Designing a minibinder against a bacterial peptidase A2 domain-containing protein

This site on a bacterial peptidase A2 domain-containing protein poses a mixed chemical problem. Its strands carry hydrophobic side chains among small polar ones, and its loops add charged groups and exposed backbone. A helical, 80-residue minibinder has to cover the nonpolar surface while compensating the polar groups it shields from water. All structures and binding effects here are computed, and none is measured.

Target sequence: MSDLNRYTYISTDPGLGEAGFRPMLPLCLFHQQNSVTGSGLLDTGASVNVMPYDLGIALGYEWERQTTALSLTGNLSQYEARVVLAEAIVGQFEPVRFVFAWTQAKNLPLILGQVNFFIEFDVCFSRSQLSFDVNRKQL

Starting binder: MKTIREQIDEAKTPKEAVKIFLSASPEERKELIDYLFEKAGLTNSEMRESYYKDMLNPKEQNEINLAAAQISFLFYMYKK

Predicted complex (target, then binder):
């Protein structure tokens, strides 16, 4: 079996060569019977996971029904965000419940930040090899 | 020789389901996807088509890891 904990960086800006590579993590998100596959940017500088608008719609959330609001920083601060919970499956690990700031912004990747991706998983970035390893914390 | 359906019915963990799926031919993978969608009551046809696209012939490491997450989801929905 190949190493299912190892991932490769993905080129998000080919014009920049190696500088355009980002650690994008493929995952499955689900809520009830709705499932979305995609990839999230591993961002150790993000305080919280951030979910773009259309992804939350695809998971079956209704914006008007989410009543817990929060503020984001930086260029996302101009957009409203509301709290949602979704189950996540990374590789062959058991499902983990993630909390997301669901934003009305559309021009962003799914962002995996400190709360709660990095609380639940350890990551080793090997930039020289354009790879990263993901392990579930033993708690 | 056990069929792919018998193998997945006997599996106890997502890791076992991933091993079964990744060792299977593309034809067996499609059969397994169809079986698990039906058993889990998942009726979204666009989702099923997206799963075929992603899961039948993953080539690179990240594609294989995504397929592993997808079969783990289907297995979770079937066994819950």

Each candidate is built on and compared with the reference, the best design so far. Mutations are always in the binder, and target residues are labelled as such.

The first candidate combines Lys15Arg, Ala69Ser and Ser72Ala. Lys15 rests on target Gln92, Ala69 and Ser72 lie against target Ile89, and the Ala69 backbone hydrogen-bonds to that of target Gly91. The predicted effect is that binding gets much weaker. Arg15 and Ser69 keep their packing partners, but Ala72 only grazes the surface, the backbone bond disappears, and binder Leu66 leaves target Leu27 and Thr37. Looser seating of helix 5, which carries most of the interface, may be responsible.

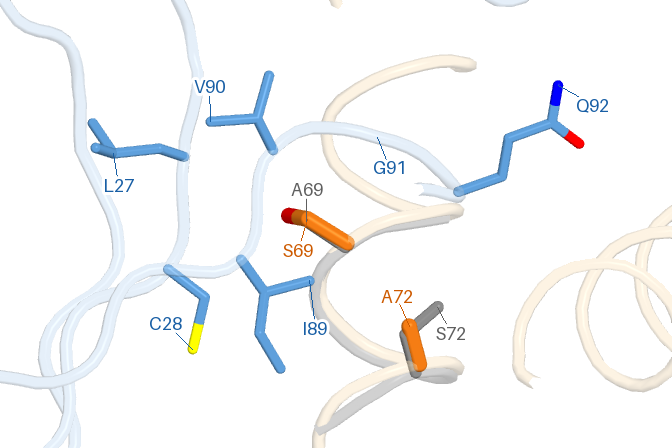
Ala69Ser and Ser72Ala near target Ile89 and Gly91, with old side chains gray, new ones orange and target residues blue. Dashes in these pictures mark polar contacts in a single prediction; the description keeps to bonds found in a majority of the models.

Asn62Tyr, Ile64His, Gln70Tyr and Phe73Ile all fall on helix 5. Asn62 contacts target Tyr7, Thr8 and Pro26, Ile64 brushes target Leu4, Gln70 meets target Thr37, and Phe73 covers a strand patch of target Cys28, Phe30, Ser35 and Ile89. On this prediction, the mutations would make binding much weaker. No reliable pose emerges, so contacts cannot explain the loss.

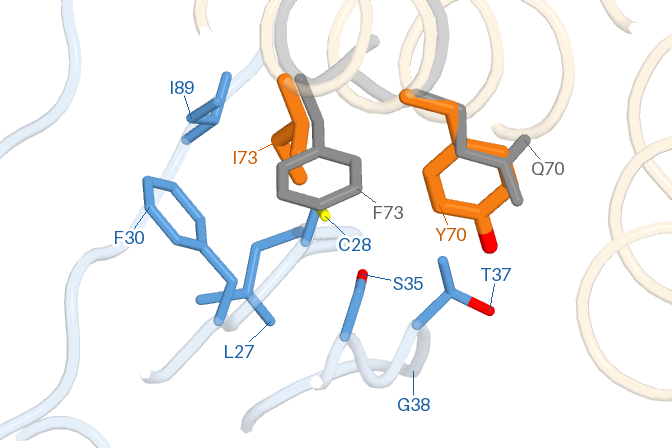
Phe73Ile and Gln70Tyr laid onto the reference pose, near target Phe30, Thr37 and Ile89.

Gln61Leu, Ile64Tyr, Asn65Ile and Phe73Ser alter the same helix. Gln61 and Asn65 both hydrogen-bond to the backbone of target Arg6, while Ile64 and Phe73 sit as before. This set is predicted to reduce affinity sharply, and its placement is uncertain. Losing the amides or the aromatic ring could each be costly, but their effects cannot be separated.

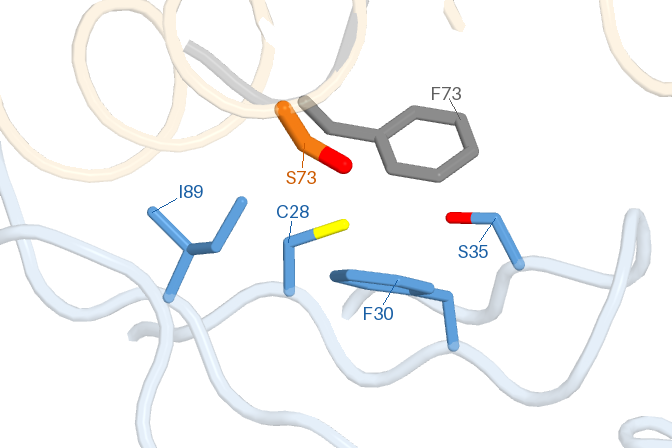
Phe73Ser laid onto the reference pose, beside target Cys28, Phe30, Ser35 and Ile89.

Ser50Pro changes a helix 4 residue that only skims target Thr37. The predicted effect is that binding gets much weaker. Pro50 makes no lasting contact, and the binder shifts, pairing loop backbone with target Gln33 and Ser35 while losing packing at target Leu4 and Glu94. Proline lacks the backbone NH that a helix uses, so it may distort the scaffold.

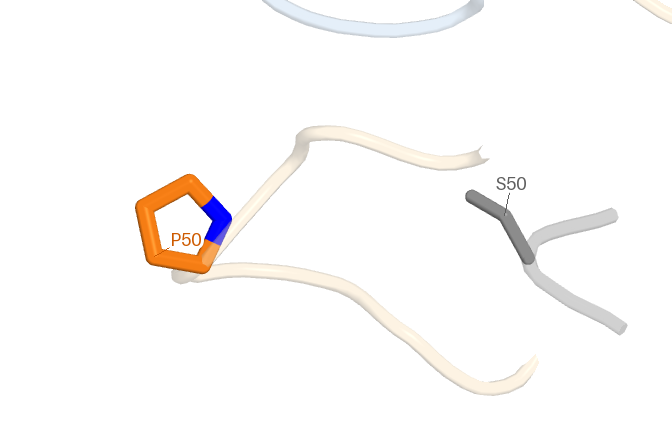
Ser50Pro, with the old binder laid onto the new pose and no target residue close enough to draw.

Asn62Val replaces an amide that lies against target Tyr7 and Pro26 and bonds to the backbone of target Thr8. On this prediction, it would make binding stronger, and it enters the reference. Val62 reaches target Ile10, and binder Val18, Gln61 and Ala69 gain packing on target Leu4, Thr8 and Leu27, respectively. The new nonpolar contact may outweigh the lost hydrogen bond and losses elsewhere, including at target Ser35.

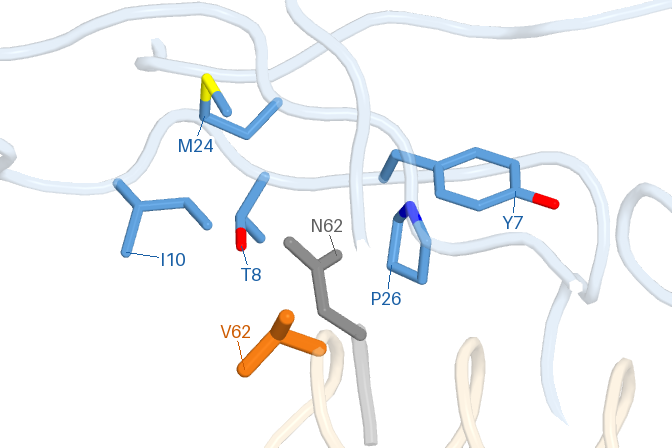
Asn62Val among target Tyr7, Thr8, Ile10 and Pro26.

Pro14Ala, Ser23Asn, Asp54His and Gln61Glu come together. Pro14 sits on target Gln92 and Glu94, Ser23 grazes target Met1, Asp54 has no steady partner, and Gln61 engages target Arg6 and Thr8. The combination is predicted to reduce affinity greatly, with no dependable pose. Charged glutamate cannot donate a hydrogen bond as glutamine does, which is one possible contribution.

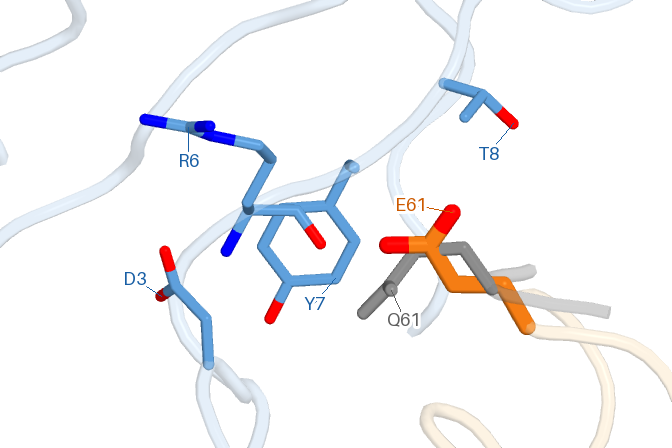
Gln61Glu near target Asp3, Arg6, Tyr7 and Thr8.

Ala69Ser, now alone, adds a hydroxyl to a side chain touching target Leu27. The expected effect is that binding gets neither stronger nor weaker, so the reference stands. Ser69 keeps that contact and bonds to the backbone of target Ile89 and Gly91. These bonds may merely repay the cost of taking the hydroxyl out of water.

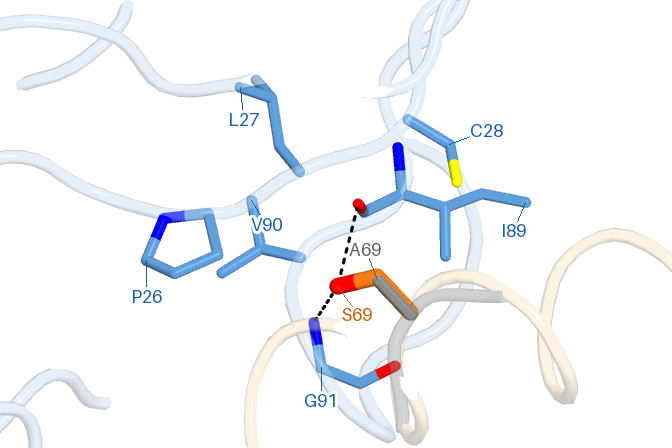
Ala69Ser beside target Leu27, Ile89 and Gly91.

Pro14Lys, Lys15Arg and Val62Asn change the helix 2 pair at target Gln92 and Glu94, along with the valine on target Ile10. On this prediction, binding would be much weaker. Asn62 recovers its original contacts and Lys14 bonds to the backbone of target Phe93, but Arg15 hardly reaches target Gln92 and binder Ala68 leaves target Gly91. A poorer fit along this loop is plausible, though no single mutation can be blamed.

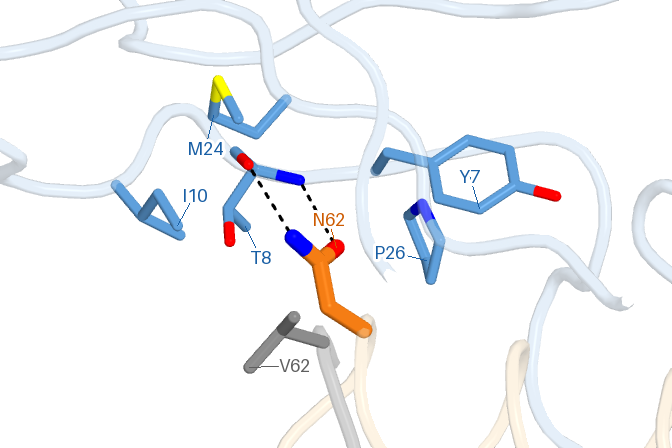
Val62Asn among target Tyr7, Thr8, Ile10 and Pro26.

Asn44Asp, Val62Asn, Ala69Ser and Phe73Tyr involve a loop residue with no steady contact and the residues on target Ile10, Leu27 and the Phe30 patch. Together they are predicted to enhance affinity, and all are carried forward. Asn62 bonds to both backbone and side chain of target Thr8, Ser69 bonds to the backbone of target Gly91, and Tyr73 keeps the patch covered. Added polar bonds alongside preserved aromatic packing may explain the gain, which belongs to the whole set.

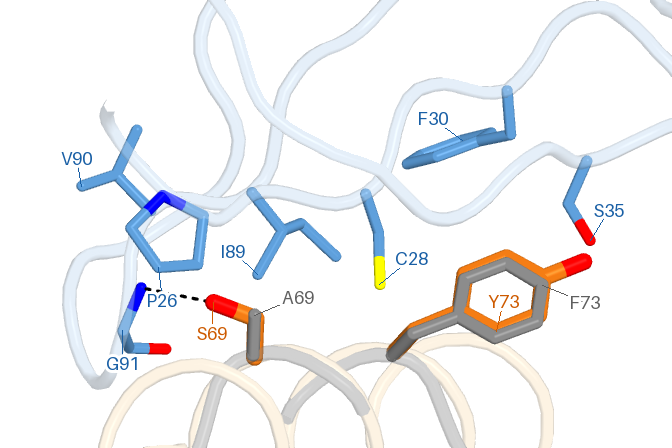
Phe73Tyr and Ala69Ser against target Cys28, Phe30, Ile89 and Gly91.

Pro14Asn replaces the ring lying on target Gln92 and Glu94. The computed effect is that binding is essentially unchanged, and the mutation is not kept. Asn14 retains both contacts, bonds to the backbone of target Phe93, and offers its own backbone to target Glu94. Such bonds may gain little where water competes.

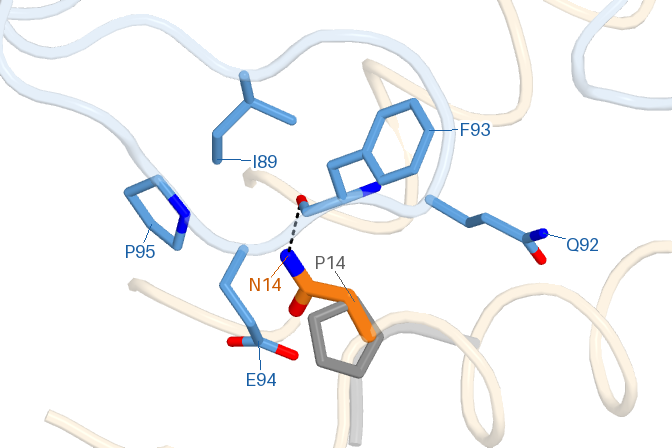
Pro14Asn beside target Gln92, Phe93 and Glu94.

Pro14Asn returns with Gln61Pro and Ile71Val. Pro14 sits as before, Gln61 bonds to the backbone of target Asp3 and Arg6, and Ile71 has no regular target contact. On this prediction, binding would be stronger, and the candidate becomes the reference. Asn14 repeats its bonds, Pro61 rests on target Thr8, binder Asn65 gains a bond to the backbone of target Asn5, and binder Ser72 meets target Ile89. Since Pro14Asn alone is neutral, the gain probably needs at least one of its companions; proline may suit this early part of helix 5.

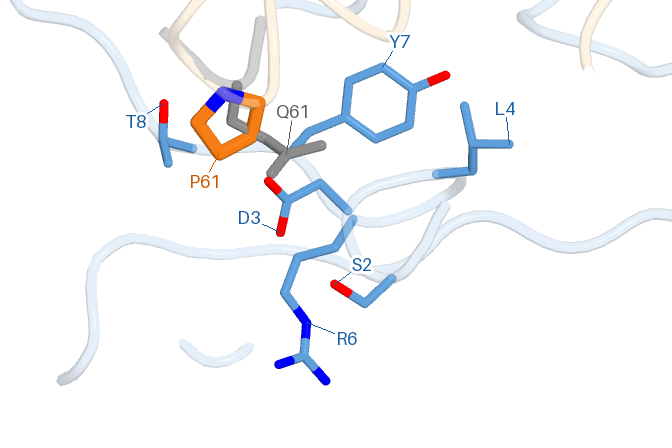
Gln61Pro near target Asp3, Arg6 and Thr8.

Ser69Val puts a branched side chain where serine touches target Leu27 and bonds to target Gly91. Compared with the reference, it is predicted to reduce affinity greatly. Val69 contacts target Pro26, Leu27 and Cys28, but the hydrogen bond is gone, and binder Pro61 and Asn62 lose their hold on target Tyr7 and Thr8. The extra bulk probably props the helix away.

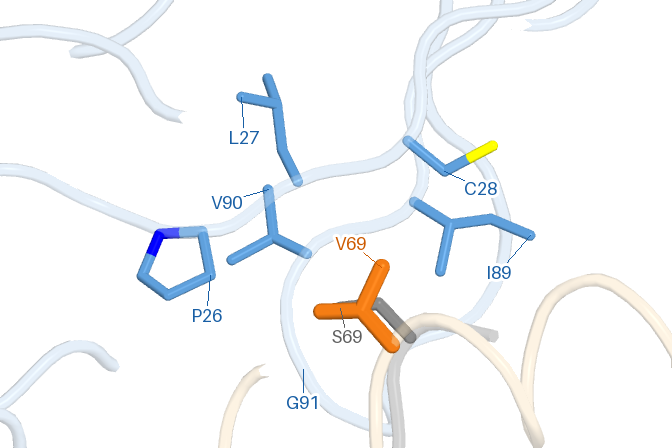
Ser69Val against target Pro26, Leu27, Cys28 and Gly91.

Pro61Tyr enlarges the residue resting on target Thr8. The expected effect is that binding stays about the same, so proline remains. Tyr61 spreads across target Arg6, Tyr7 and Thr8, while binder Asn65 loses its bond to target Asn5. The gain and loss may cancel.

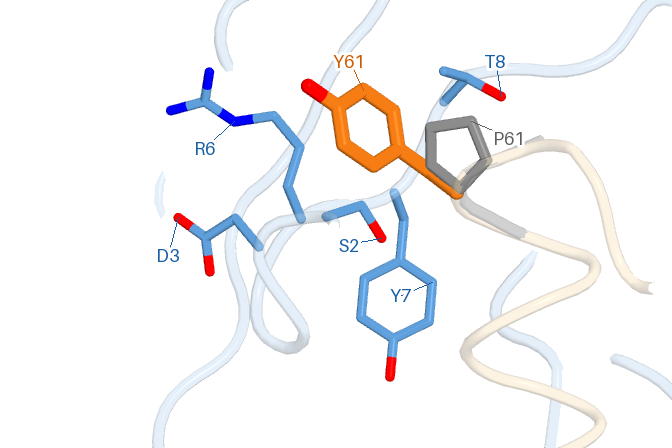
Pro61Tyr alongside target Arg6, Tyr7 and Thr8.

Thr13Ser, Met47Gln and Ser72Arg are combined. Thr13 and Met47 just brush target Glu94 and Ser35, respectively, whereas Ser72 touches target Ile89 and bonds to the backbone of target Gly91. On this prediction, binding would be much weaker. Gln47 bonds to target Ser35 and Arg72 stretches along target Gln92 to Glu94, but binder Asn14 loses its hydrogen bonds and Lys15 its packing. Arginine may crowd helix 2 off the loop.

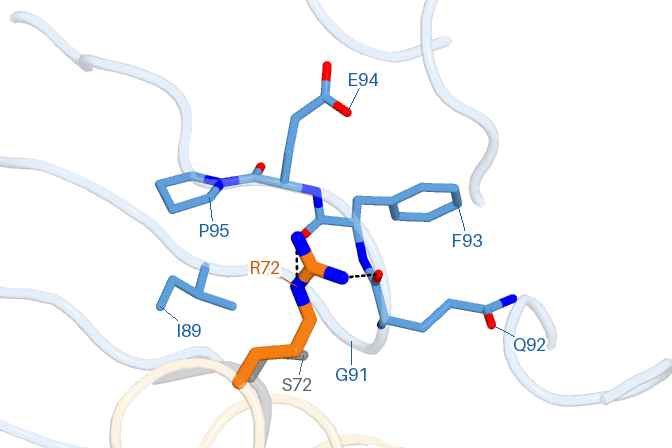
Ser72Arg near target Ile89, Gln92, Phe93 and Glu94.

Asn14His, Leu22Val, Ser72Ile and Tyr73His alter contacts with target Phe93 and Glu94, Leu4, Ile89 and Gly91, and the Phe30 patch. They are predicted to reduce affinity severely. With no trustworthy pose, the cause stays open, although histidine is smaller and more polar than the ring it replaces at 73.

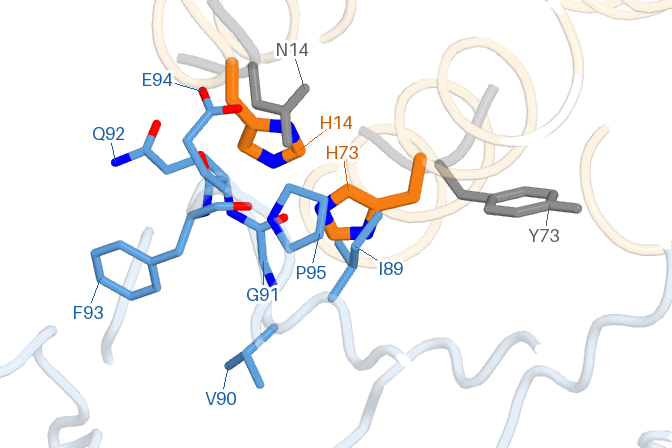
Tyr73His and Asn14His laid onto the reference pose, near target Ile89, Phe93 and Glu94.

Asn14Pro, Met47Asn, Tyr51Phe and Asn65Ala span three helices. Asn14 bonds to target Phe93 and Glu94, Met47 grazes target Ser35, and Tyr51 touches target Thr37. Asn65 lies on target Leu4 and Tyr7 and bonds to the backbone of target Asp3, Asn5 and Arg6. The predicted effect is that binding gets weaker. Phe51 keeps its contact and Asn47 bonds to target Ser35, but Pro14 keeps only packing and Ala65 only target Tyr7. Lost backbone bonds, including that from binder Ser69 to target Gly91, are a plausible cause.

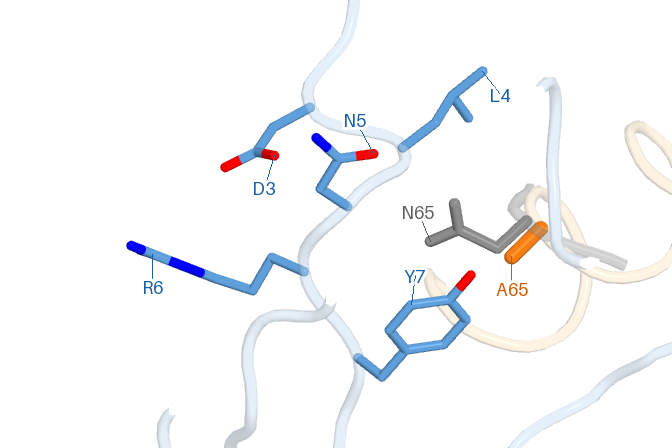
Asn65Ala beside target Asp3, Asn5, Arg6 and Tyr7.

Asn14Phe, Ser50Glu and Tyr51Leu replace the amide at target Phe93 and Glu94, a serine now without steady contact, and the ring on target Thr37. On this prediction, they would make binding much weaker. The model settles on no clear pose, leaving the result unexplained.

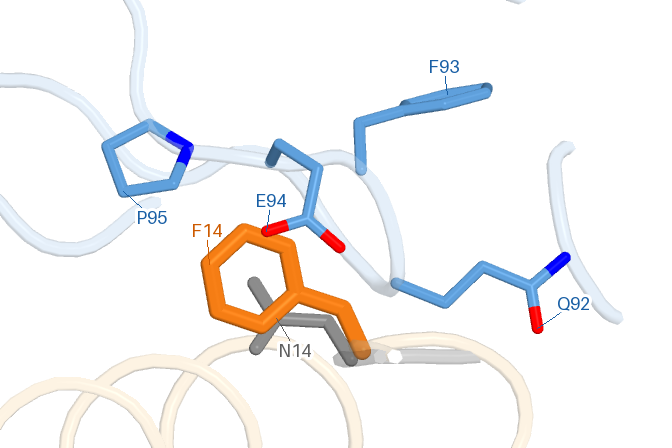
Asn14Phe laid onto the reference pose, near target Gln92, Phe93 and Glu94.

Asn14Ser, Ser50Glu, Tyr51Val and Tyr52Glu change those same positions plus a tyrosine with no steady target contact. The candidate is predicted to reduce affinity greatly. Ser14 still bonds to target Glu94, but Val51 leaves target Thr37, and binder Ser69 loses target Leu27 and Gly91. Removing neighbouring aromatics from helix 4 may disturb the binder's own packing.

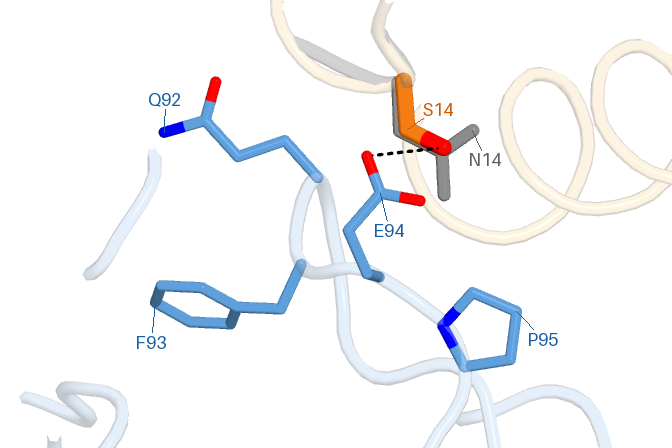
Asn14Ser beside target Phe93 and Glu94.

Asn62Arg, Asn65Gly, Ser72Met and Tyr76Lys replace three residues that bond to target backbone, around Arg6, Thr8 and Gly91, and a ring lying on target Phe30 and Pro95. The expected effect is that binding gets much weaker. No pose is credible, so lost bonds, lost packing and a helix loosened by glycine remain only possibilities.

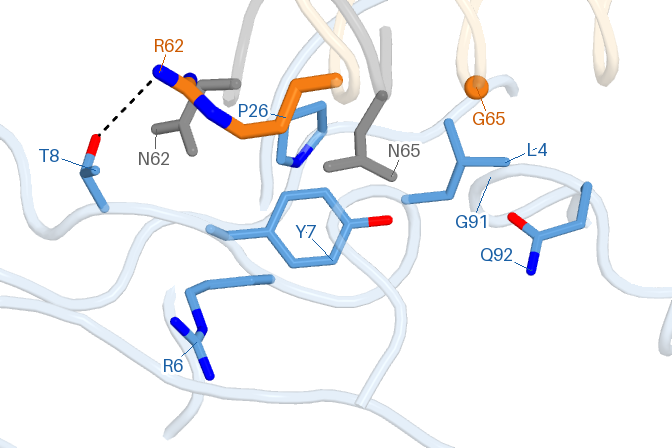
Asn62Arg and Asn65Gly near target Leu4, Arg6, Tyr7 and Thr8.

The best design overall is the candidate that adds Pro14Asn, Gln61Pro and Ile71Val to the inherited Asn44Asp, Ala69Ser and Phe73Tyr. It is predicted to bind much more strongly than the start, with a confidently modelled interface.

Final binder: MKTIREQIDEAKTNKEAVKIFLSASPEERKELIDYLFEKAGLTDSEMRESYYKDMLNPKEPNEINLAASQVSYLFYMYKK

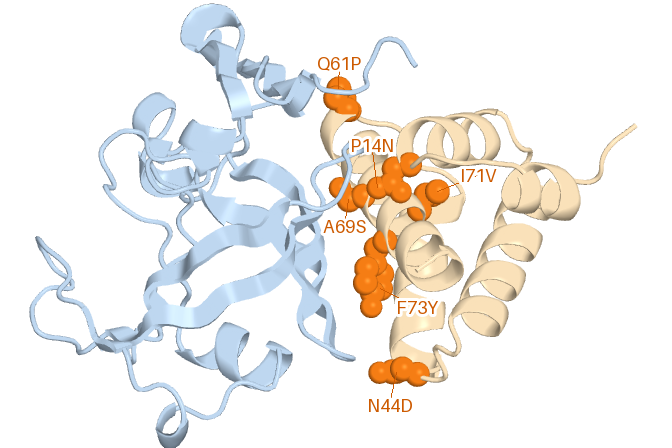
The final complex, with the target pale blue, the binder pale orange and side chains that differ from the start as orange spheres.

The predictions favor a closely seated helix 5, with aromatics at binder positions 73 and 76 over the patch around target Phe30. They favor small residues at 69 and 72, facing target Leu27, Ile89 and Gly91: alanine or serine at 69, and serine at 72, though replacements there occur only in combinations. Asparagines at 62 and 65 satisfy the target's N-terminal backbone, with valine an alternative at 62. Position 61 accepts proline or tyrosine, and 14 accepts proline or asparagine, while binder Lys15, Leu22 and Tyr51 add flanking contacts. The predictions disfavor valine at 69 and proline at 50 and, less certainly, bulk at 72 or loss of Asn65 or the aromatic rings. Extra contacts appear to help little when they displace existing ones.